Helical minibinders for a Hoylesella shahii carboxypeptidase-like protein

This site on the carboxypeptidase-like protein of Hoylesella shahii posed a problem of mixed chemistry. Its strands and loops placed valines and a tyrosine among threonines, charged groups and backbone atoms, so a binder had to cover nonpolar surface without stranding polar groups. The starting binder had 68 residues and two helices. All structures and effects were computed, with outcomes taken from interface scores, and none was measured experimentally.

Target sequence: MLLAGLFLVIGTALADDRFSGVVTASDTGEPIVGATVKVVGTTLGTVTDLDGKFFIDAPDGAKLEISYVGMTSKTLKAAKQMNIKLEPNSKVLEEVGVMGYGNFIEYGC

Starting binder, the first parent sequence: SELEIIERIWIDIIIEIKDLIIEIVELIIKENPGLSKKEFLKIIKIGQKLQAEIAAKTLRALRRARNQ

A model of the two together, with the target as the first chain:
């Protein structure tokens, strides 16, 4: 009989914990409004409020992905009181800086 | 409750809009490799402002509906 696997599914499920935090921009120190906080591996997510704060329910041990326009996404383990600092996307900024103001070909702008 | 469902829908919309803004900003940068650092930073800050404004207005409206 292959019913042993069904019994394990009926076992006690762990309750979700409520995690919270603040997301700030590392370059300005300002709170980031509307940053996305997603639970990795799920479709569950939230956004930061006017003070850069978020609240999200997730299983213990879950990882959160925090993202915002022009900022490098950050993935970290969920914790009760998180202080998350996002850094400007250095890959895009470095491309502009590496190119510099060298001689550009003008197309007739 | 119905209010919680509406809030979840709007949060999902804000997330989709943020992803769209990221794509548009990246497209602008890709199509304009000669942008100055100042112009590039202005485009990013415009995208950030737009996302923050949309999120702020939506969250204020949801909070007002909850308190009314």
């Amino acid at each position: 009989m292959l019913l042993a696997g069904l019994f394990l599914v009926i076992g006690t499920a762990l309750a979700d914990d409520r995690f919270s935090g603040v997301v700030t921009a590392s370059d300005t120190g300002e709170p980031i409004v509307g940053a996305t906080v997603k639970v990795v591996g799920t479709t569950l997510g939230t956004v930061t409020d006017l003070d850069g704060k978020f609240f999200i329910d997730a299983p213990d041990g879950a990882k959160l992905e925090i993202s915002y326009v022009g900022m490098t996404s950050k993935t970290l383990k969920a914790a009760k009181q998180m202080n998350i600092k996002l850094e400007p996307n250095s890959k895009v900024l470095e491309e502009v800086g590496v190119m510099g103001y060298g001689n550009f070909i003008e197309y007739g702008c | 409750s119905e209010l919680e469902i509406i809030e979840r829908i709007w949060i999902d919309i804000i997330i989709e809009i943020k992803d769209l803004i990221i794509e548009i900003v990246e497209l602008i940068i890709k199509e304009n490799p000669g942008l100055s650092k100042k112009e590039f930073l202005k485009i990013i800050k415009i995208g950030q402002k737009l996302q923050a404004e949309i999120a702020a207005k939506t969250l204020r409206a949801l909070r007002r509906a909850r308190n009314q």

The design I21F+P33W+A52I ranked worse than the start. In the parent sequence, Ile21 lay against target Val69, Ala52 grazed target Val33 and Tyr68, and loop residue Pro33 had no lasting contact. The variant could not be placed reliably, leaving the cause unclear.

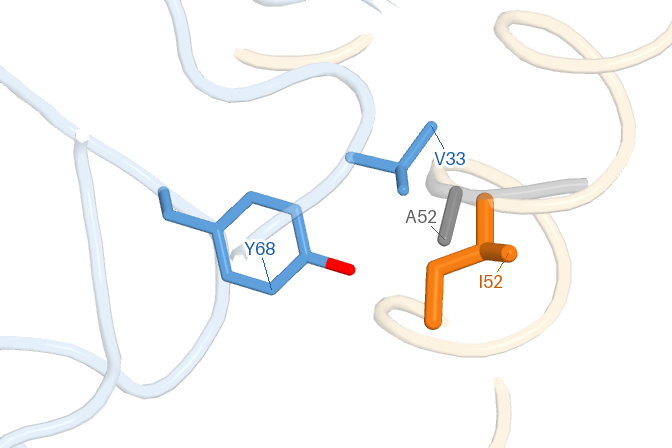
A52I near target Val33 and Tyr68, with the old side chain gray, the new one orange and target residues blue. Each close-up shows one of several predicted models, with close polar atoms joined by dashes; a bond that most other predictions lack is treated as absent in the text.

I21R+I22L+I44W+R60N was computed to be unfavorable. Binder Ile21 and Ile22 had covered target Val69, Ile44 had brushed the same loop, and Arg60 had rested on target Leu50. Disturbed nonpolar packing was a plausible cause, but no dependable model of the complex emerged.

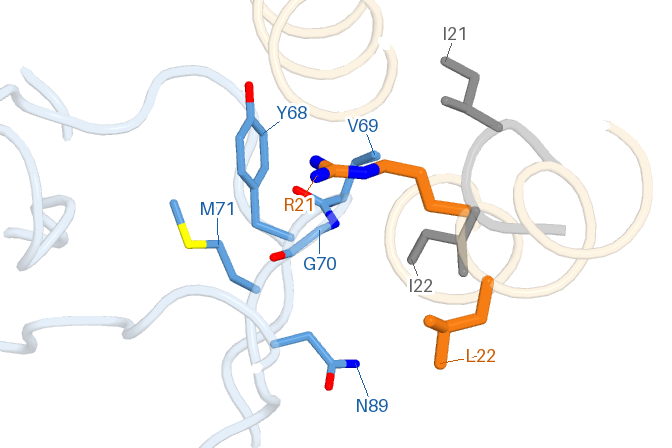
I22L+I21R overlaid on the earlier pose, near target Tyr68, Val69 and Gly70.

G34L ranked about level with the start, which remained the parent sequence. Neither residue at this binder loop position touched the target consistently, although binder Phe40 lost its contact with target Val92.

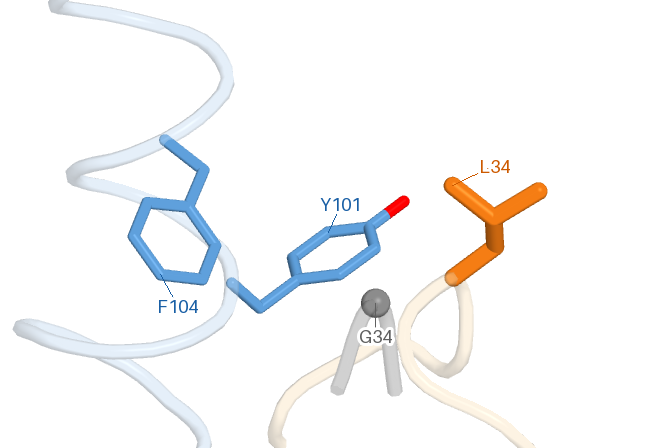
G34L with target Tyr101 and Phe104.

I11V+I15M+A52K was predicted to bind far better and became the parent sequence. On the first helix, Val11 kept target Thr46 and added Val47, while Met15 kept target Thr36 and Gly45 and added Thr46. On the second, Lys52 packed against target Val33, which alanine had hardly reached. Binder Lys18 also gained a hydrogen bond to target Thr36, while binder Phe40 and Leu59 lost target Val92 and Val47, respectively. Flexible methionine and lysine chains may have followed the surface more closely, but no mutation could be credited alone.

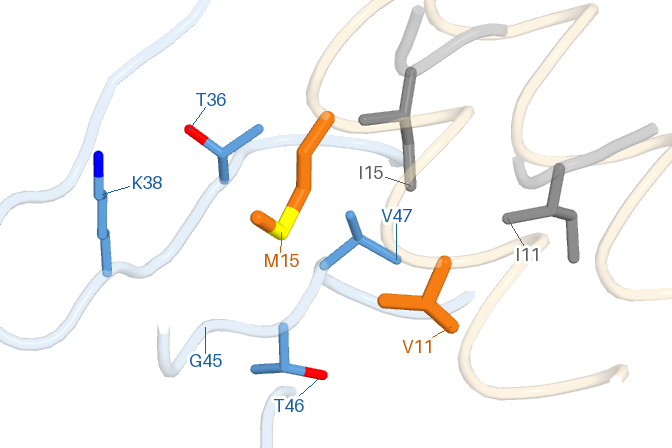
I15M+I11V against target Thr36, Gly45, Thr46 and Val47.

R8S+K18H+F40Y left the ranking essentially unchanged and was not kept. Binder Lys18 had hydrogen-bonded to target Thr36 and Ser67, whereas His18 packed against these and Tyr68. The binder shifted, position 40 moved from target Leu93 to Val92, and Ile44 met target Gly70. Position 8 had no stable contact either way. New packing may have offset the lost hydrogen bonds.

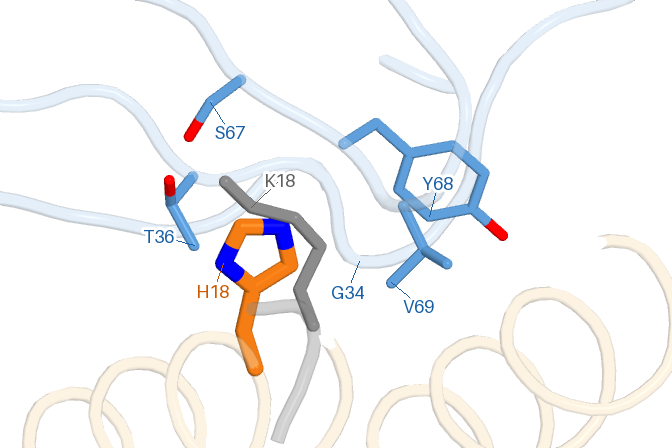
K18H among target Thr36, Ser67 and Tyr68.

By the score, K52W+A56L+R60Y was far inferior. These second-helix positions had faced target Val33 and Leu50, with Ala56 only skimming both. The bulkier side chains may have crowded that patch, though the variant had no trustworthy pose to confirm it.

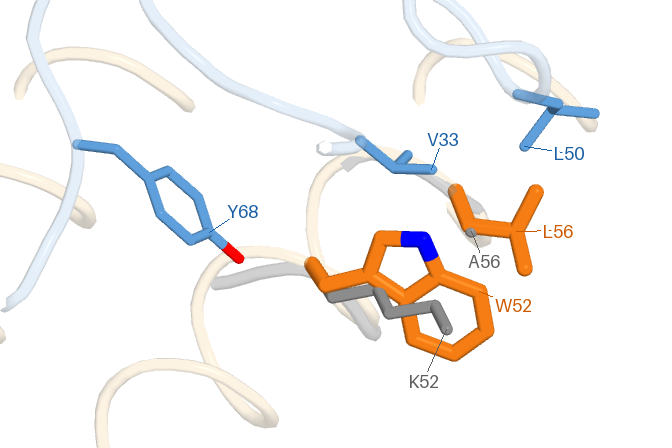
K52W+A56L overlaid on the earlier pose, beside target Val33, Leu50 and Tyr68.

S1V+M15E+K37H+F40Y ranked far worse. Binder Glu15 retained target Thr36 but lost methionine's contacts with Gly45 and Thr46. Binder His37 reached target Leu93, Tyr40 exchanged that leucine for target Val92 and Val96, and Leu59 regained target Val47, while position 1 stayed free. A carboxylate is costly to remove from water, making Glu15 the likeliest culprit, although it was not tested alone.

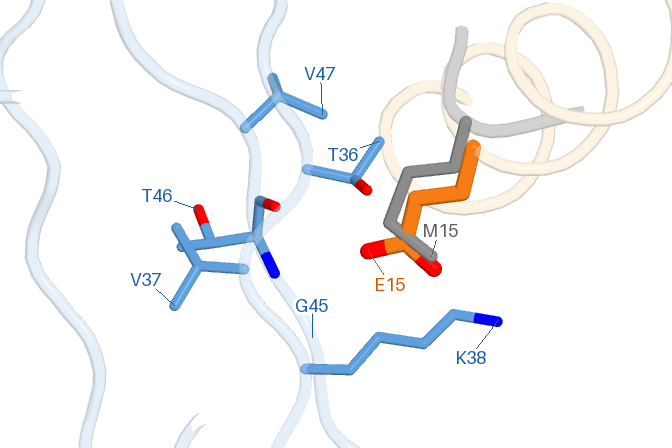
M15E facing target Thr36, Lys38, Gly45 and Thr46.

E4Q+I14W+L59Y was computed to be strongly unfavorable. Binder Ile14 had sat on target Val47 and Leu59 on target Asp49, while Glu4 had no regular partner. Large rings may have fitted poorly over this strand, but the variant's placement was uncertain.

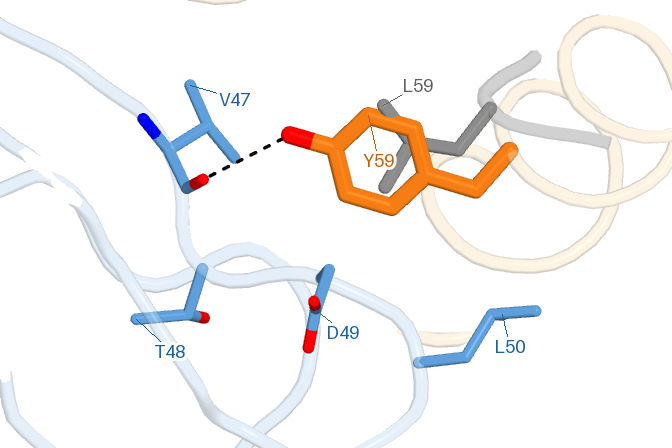
L59Y near target Val47, Thr48, Asp49 and Leu50.

F40K ranked better and was carried forward. On the second helix, Lys40 packed against target Leu93 as phenylalanine had, but the binder settled differently. Its Ile44 gained target Leu93 and its Leu59 gained target Val47, which binder Val11 lost. The gain belonged to this single mutation, perhaps because a slimmer, flexible chain let neighboring residues approach the target.

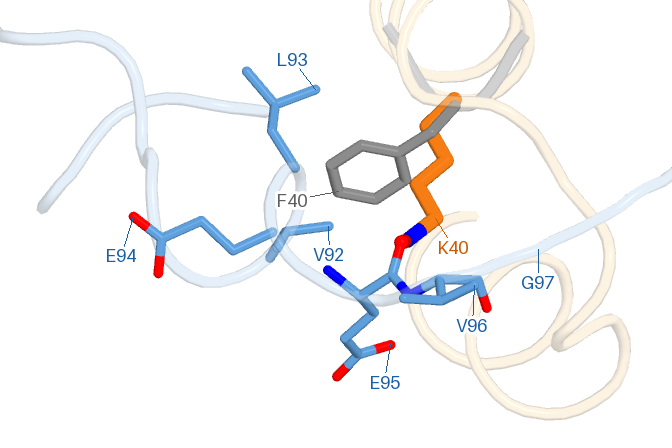
F40K near target Val92, Leu93 and Glu94, with the old binder overlaid on the new pose.

G34K+S36I+E39Y was predicted to bind far worse than the new parent sequence. None of the original residues, in the binder's loop and early second helix, had steadily touched the target, and the variant lacked a reliable pose. The contacts did not explain the loss.

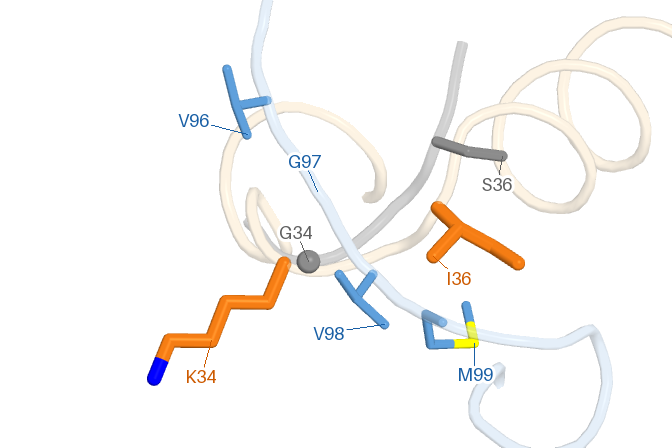
S36I+G34K overlaid on the earlier pose, near target Val96, Gly97, Val98 and Met99.

I14L+M15I+I22E+L59I was superior by the score and became the parent sequence. Binder Leu14 still covered target Val47, and Glu22 still lay against target Val69. Ile15 kept target Thr36, Gly45 and Thr46 but lost a contact methionine had made with target Lys38, while Ile59 kept target Asp49 and lost Val47. Binder Lys18 gave up its hydrogen bond to target Thr36 and gained packing on Val69, which binder Gln51 no longer touched. Binder Lys37 reached target Leu93. These mixed exchanges pointed to no single cause.

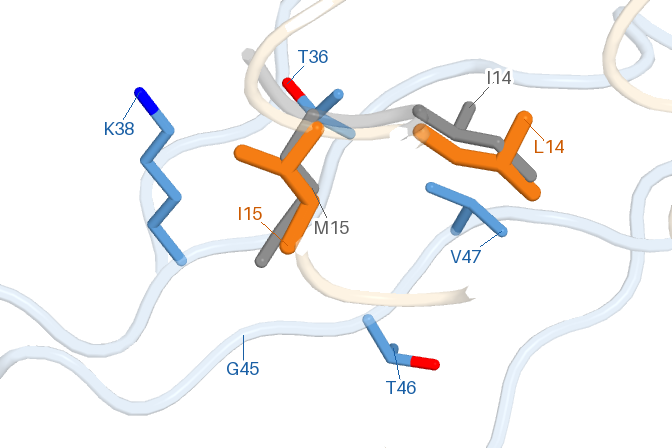
M15I+I14L against target Thr36, Gly45, Thr46 and Val47.

For K37Y+Q48N+Q51I, the ranking was far worse. Binder Gln48 and Gln51 had hydrogen-bonded to the target backbone at Val69 and Gly34, respectively, and both had packed against target Tyr68. Lys37 had touched target Leu93. No convincing complex was modelled, but asparagine's shorter reach and isoleucine's lack of a polar group could have broken those bonds.

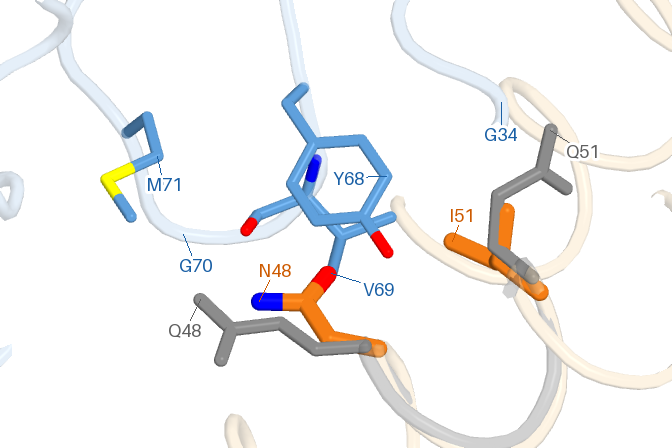
Q48N+Q51I overlaid on the earlier pose, beside target Gly34, Tyr68 and Val69.

K40W+Q48M+R63N was predicted to bind worse. Binder Met48 kept the backbone hydrogen bond to target Tyr68 and extended its packing to Gly70 and Met71, but lost glutamine's bond to the Val69 backbone. The binder moved, its Trp40 and Lys37 were no longer on target Leu93, and Asn63 lacked arginine's faint contacts. The added packing apparently did not repay these losses.

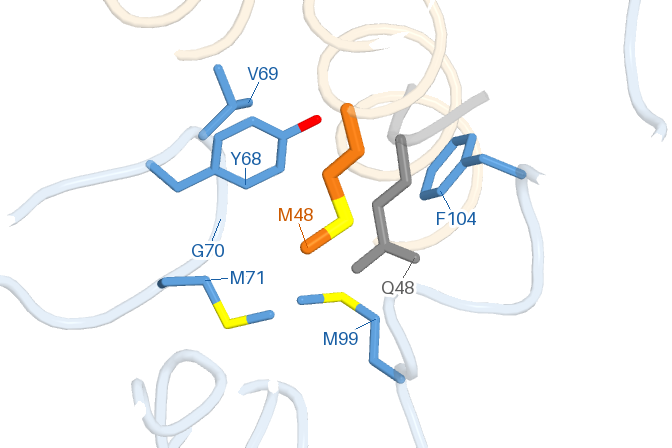
Q48M against target Tyr68, Val69, Gly70 and Met71.

R63Y was computed to be roughly neutral and was not adopted. Arg63, late in the second helix, had only brushed target Asp49 and Leu50, and tyrosine found no steady partner, suggesting that the position contributed little.

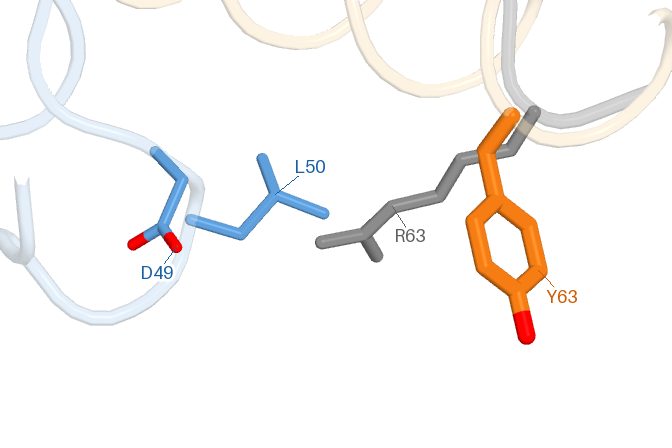
R63Y with target Asp49 and Leu50.

V11S+K18Y+K37F+Q48F came out far inferior by the score. Binder Val11 and Lys37 had packed against target Thr46 and Leu93, while binder Lys18 and Gln48 had hydrogen-bonded to target Ser67 and the Val69 backbone. Replacing these two polar chains with rings may have been costly, though the variant could not be positioned with confidence.

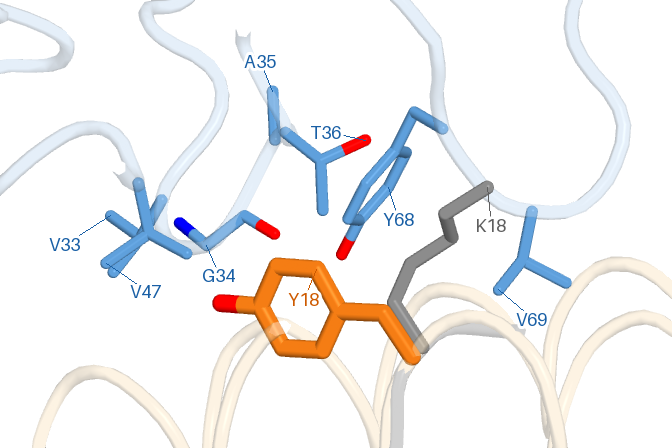
K18Y overlaid on the earlier pose, near target Thr36, Tyr68 and Val69.

D19E ranked about the same, and the parent sequence stood. Both acids formed a salt bridge from the first helix to target Lys38, so the extra methylene seemed to matter little.

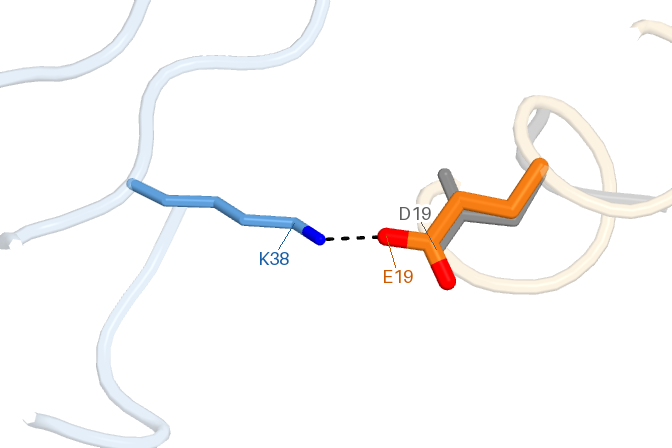
D19E beside target Lys38.

The best design overall was the one produced by I14L+M15I+I22E+L59I. It ranked far better than the start, and its interface was predicted with confidence. With position 15 back at isoleucine, its net mutations were I11V+I14L+I22E+F40K+A52K+L59I.

Final sequence: SELEIIERIWVDILIEIKDLIEEIVELIIKENPGLSKKEKLKIIKIGQKLQKEIAAKTIRALRRARNQ

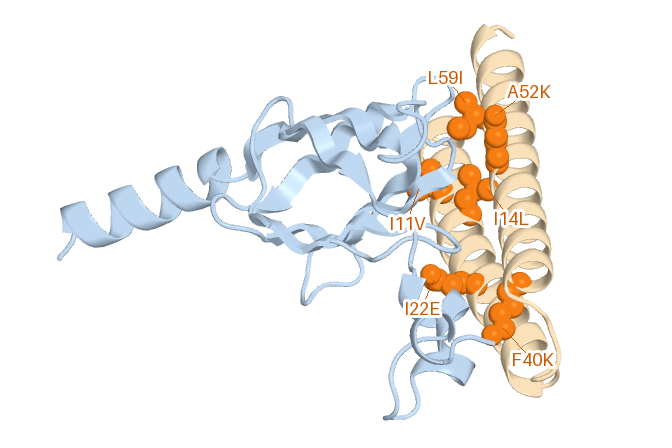
The final complex, with the target pale blue, the binder pale orange and side chains that differ from the start as orange spheres.

The predictions favored moderately sized nonpolar side chains at binder positions 11, 14, 15 and 59, over the target strands bearing Thr36 and Gly45 through Asp49. The best design paired these with polar links from binder Gln48 and Gln51 to the target backbone, Arg8 to the backbone of target Gly45, Lys18 to target Ser67, and an acid at 19 to target Lys38. Binder Ile21 and Glu22 covered target Val69, while the long chains of Lys52 and Arg60 lay on target Val33 and Leu50. Binder Lys37, Lys40, Leu41 and Ile44 gathered around target Leu93, where lysine over phenylalanine at 40 was the only gain traced to one mutation. On the less direct evidence of combined mutations, the predictions favored avoiding an acid at 15, large aromatics at 14, 52 and 59, and replacement of the glutamines at 48 and 51.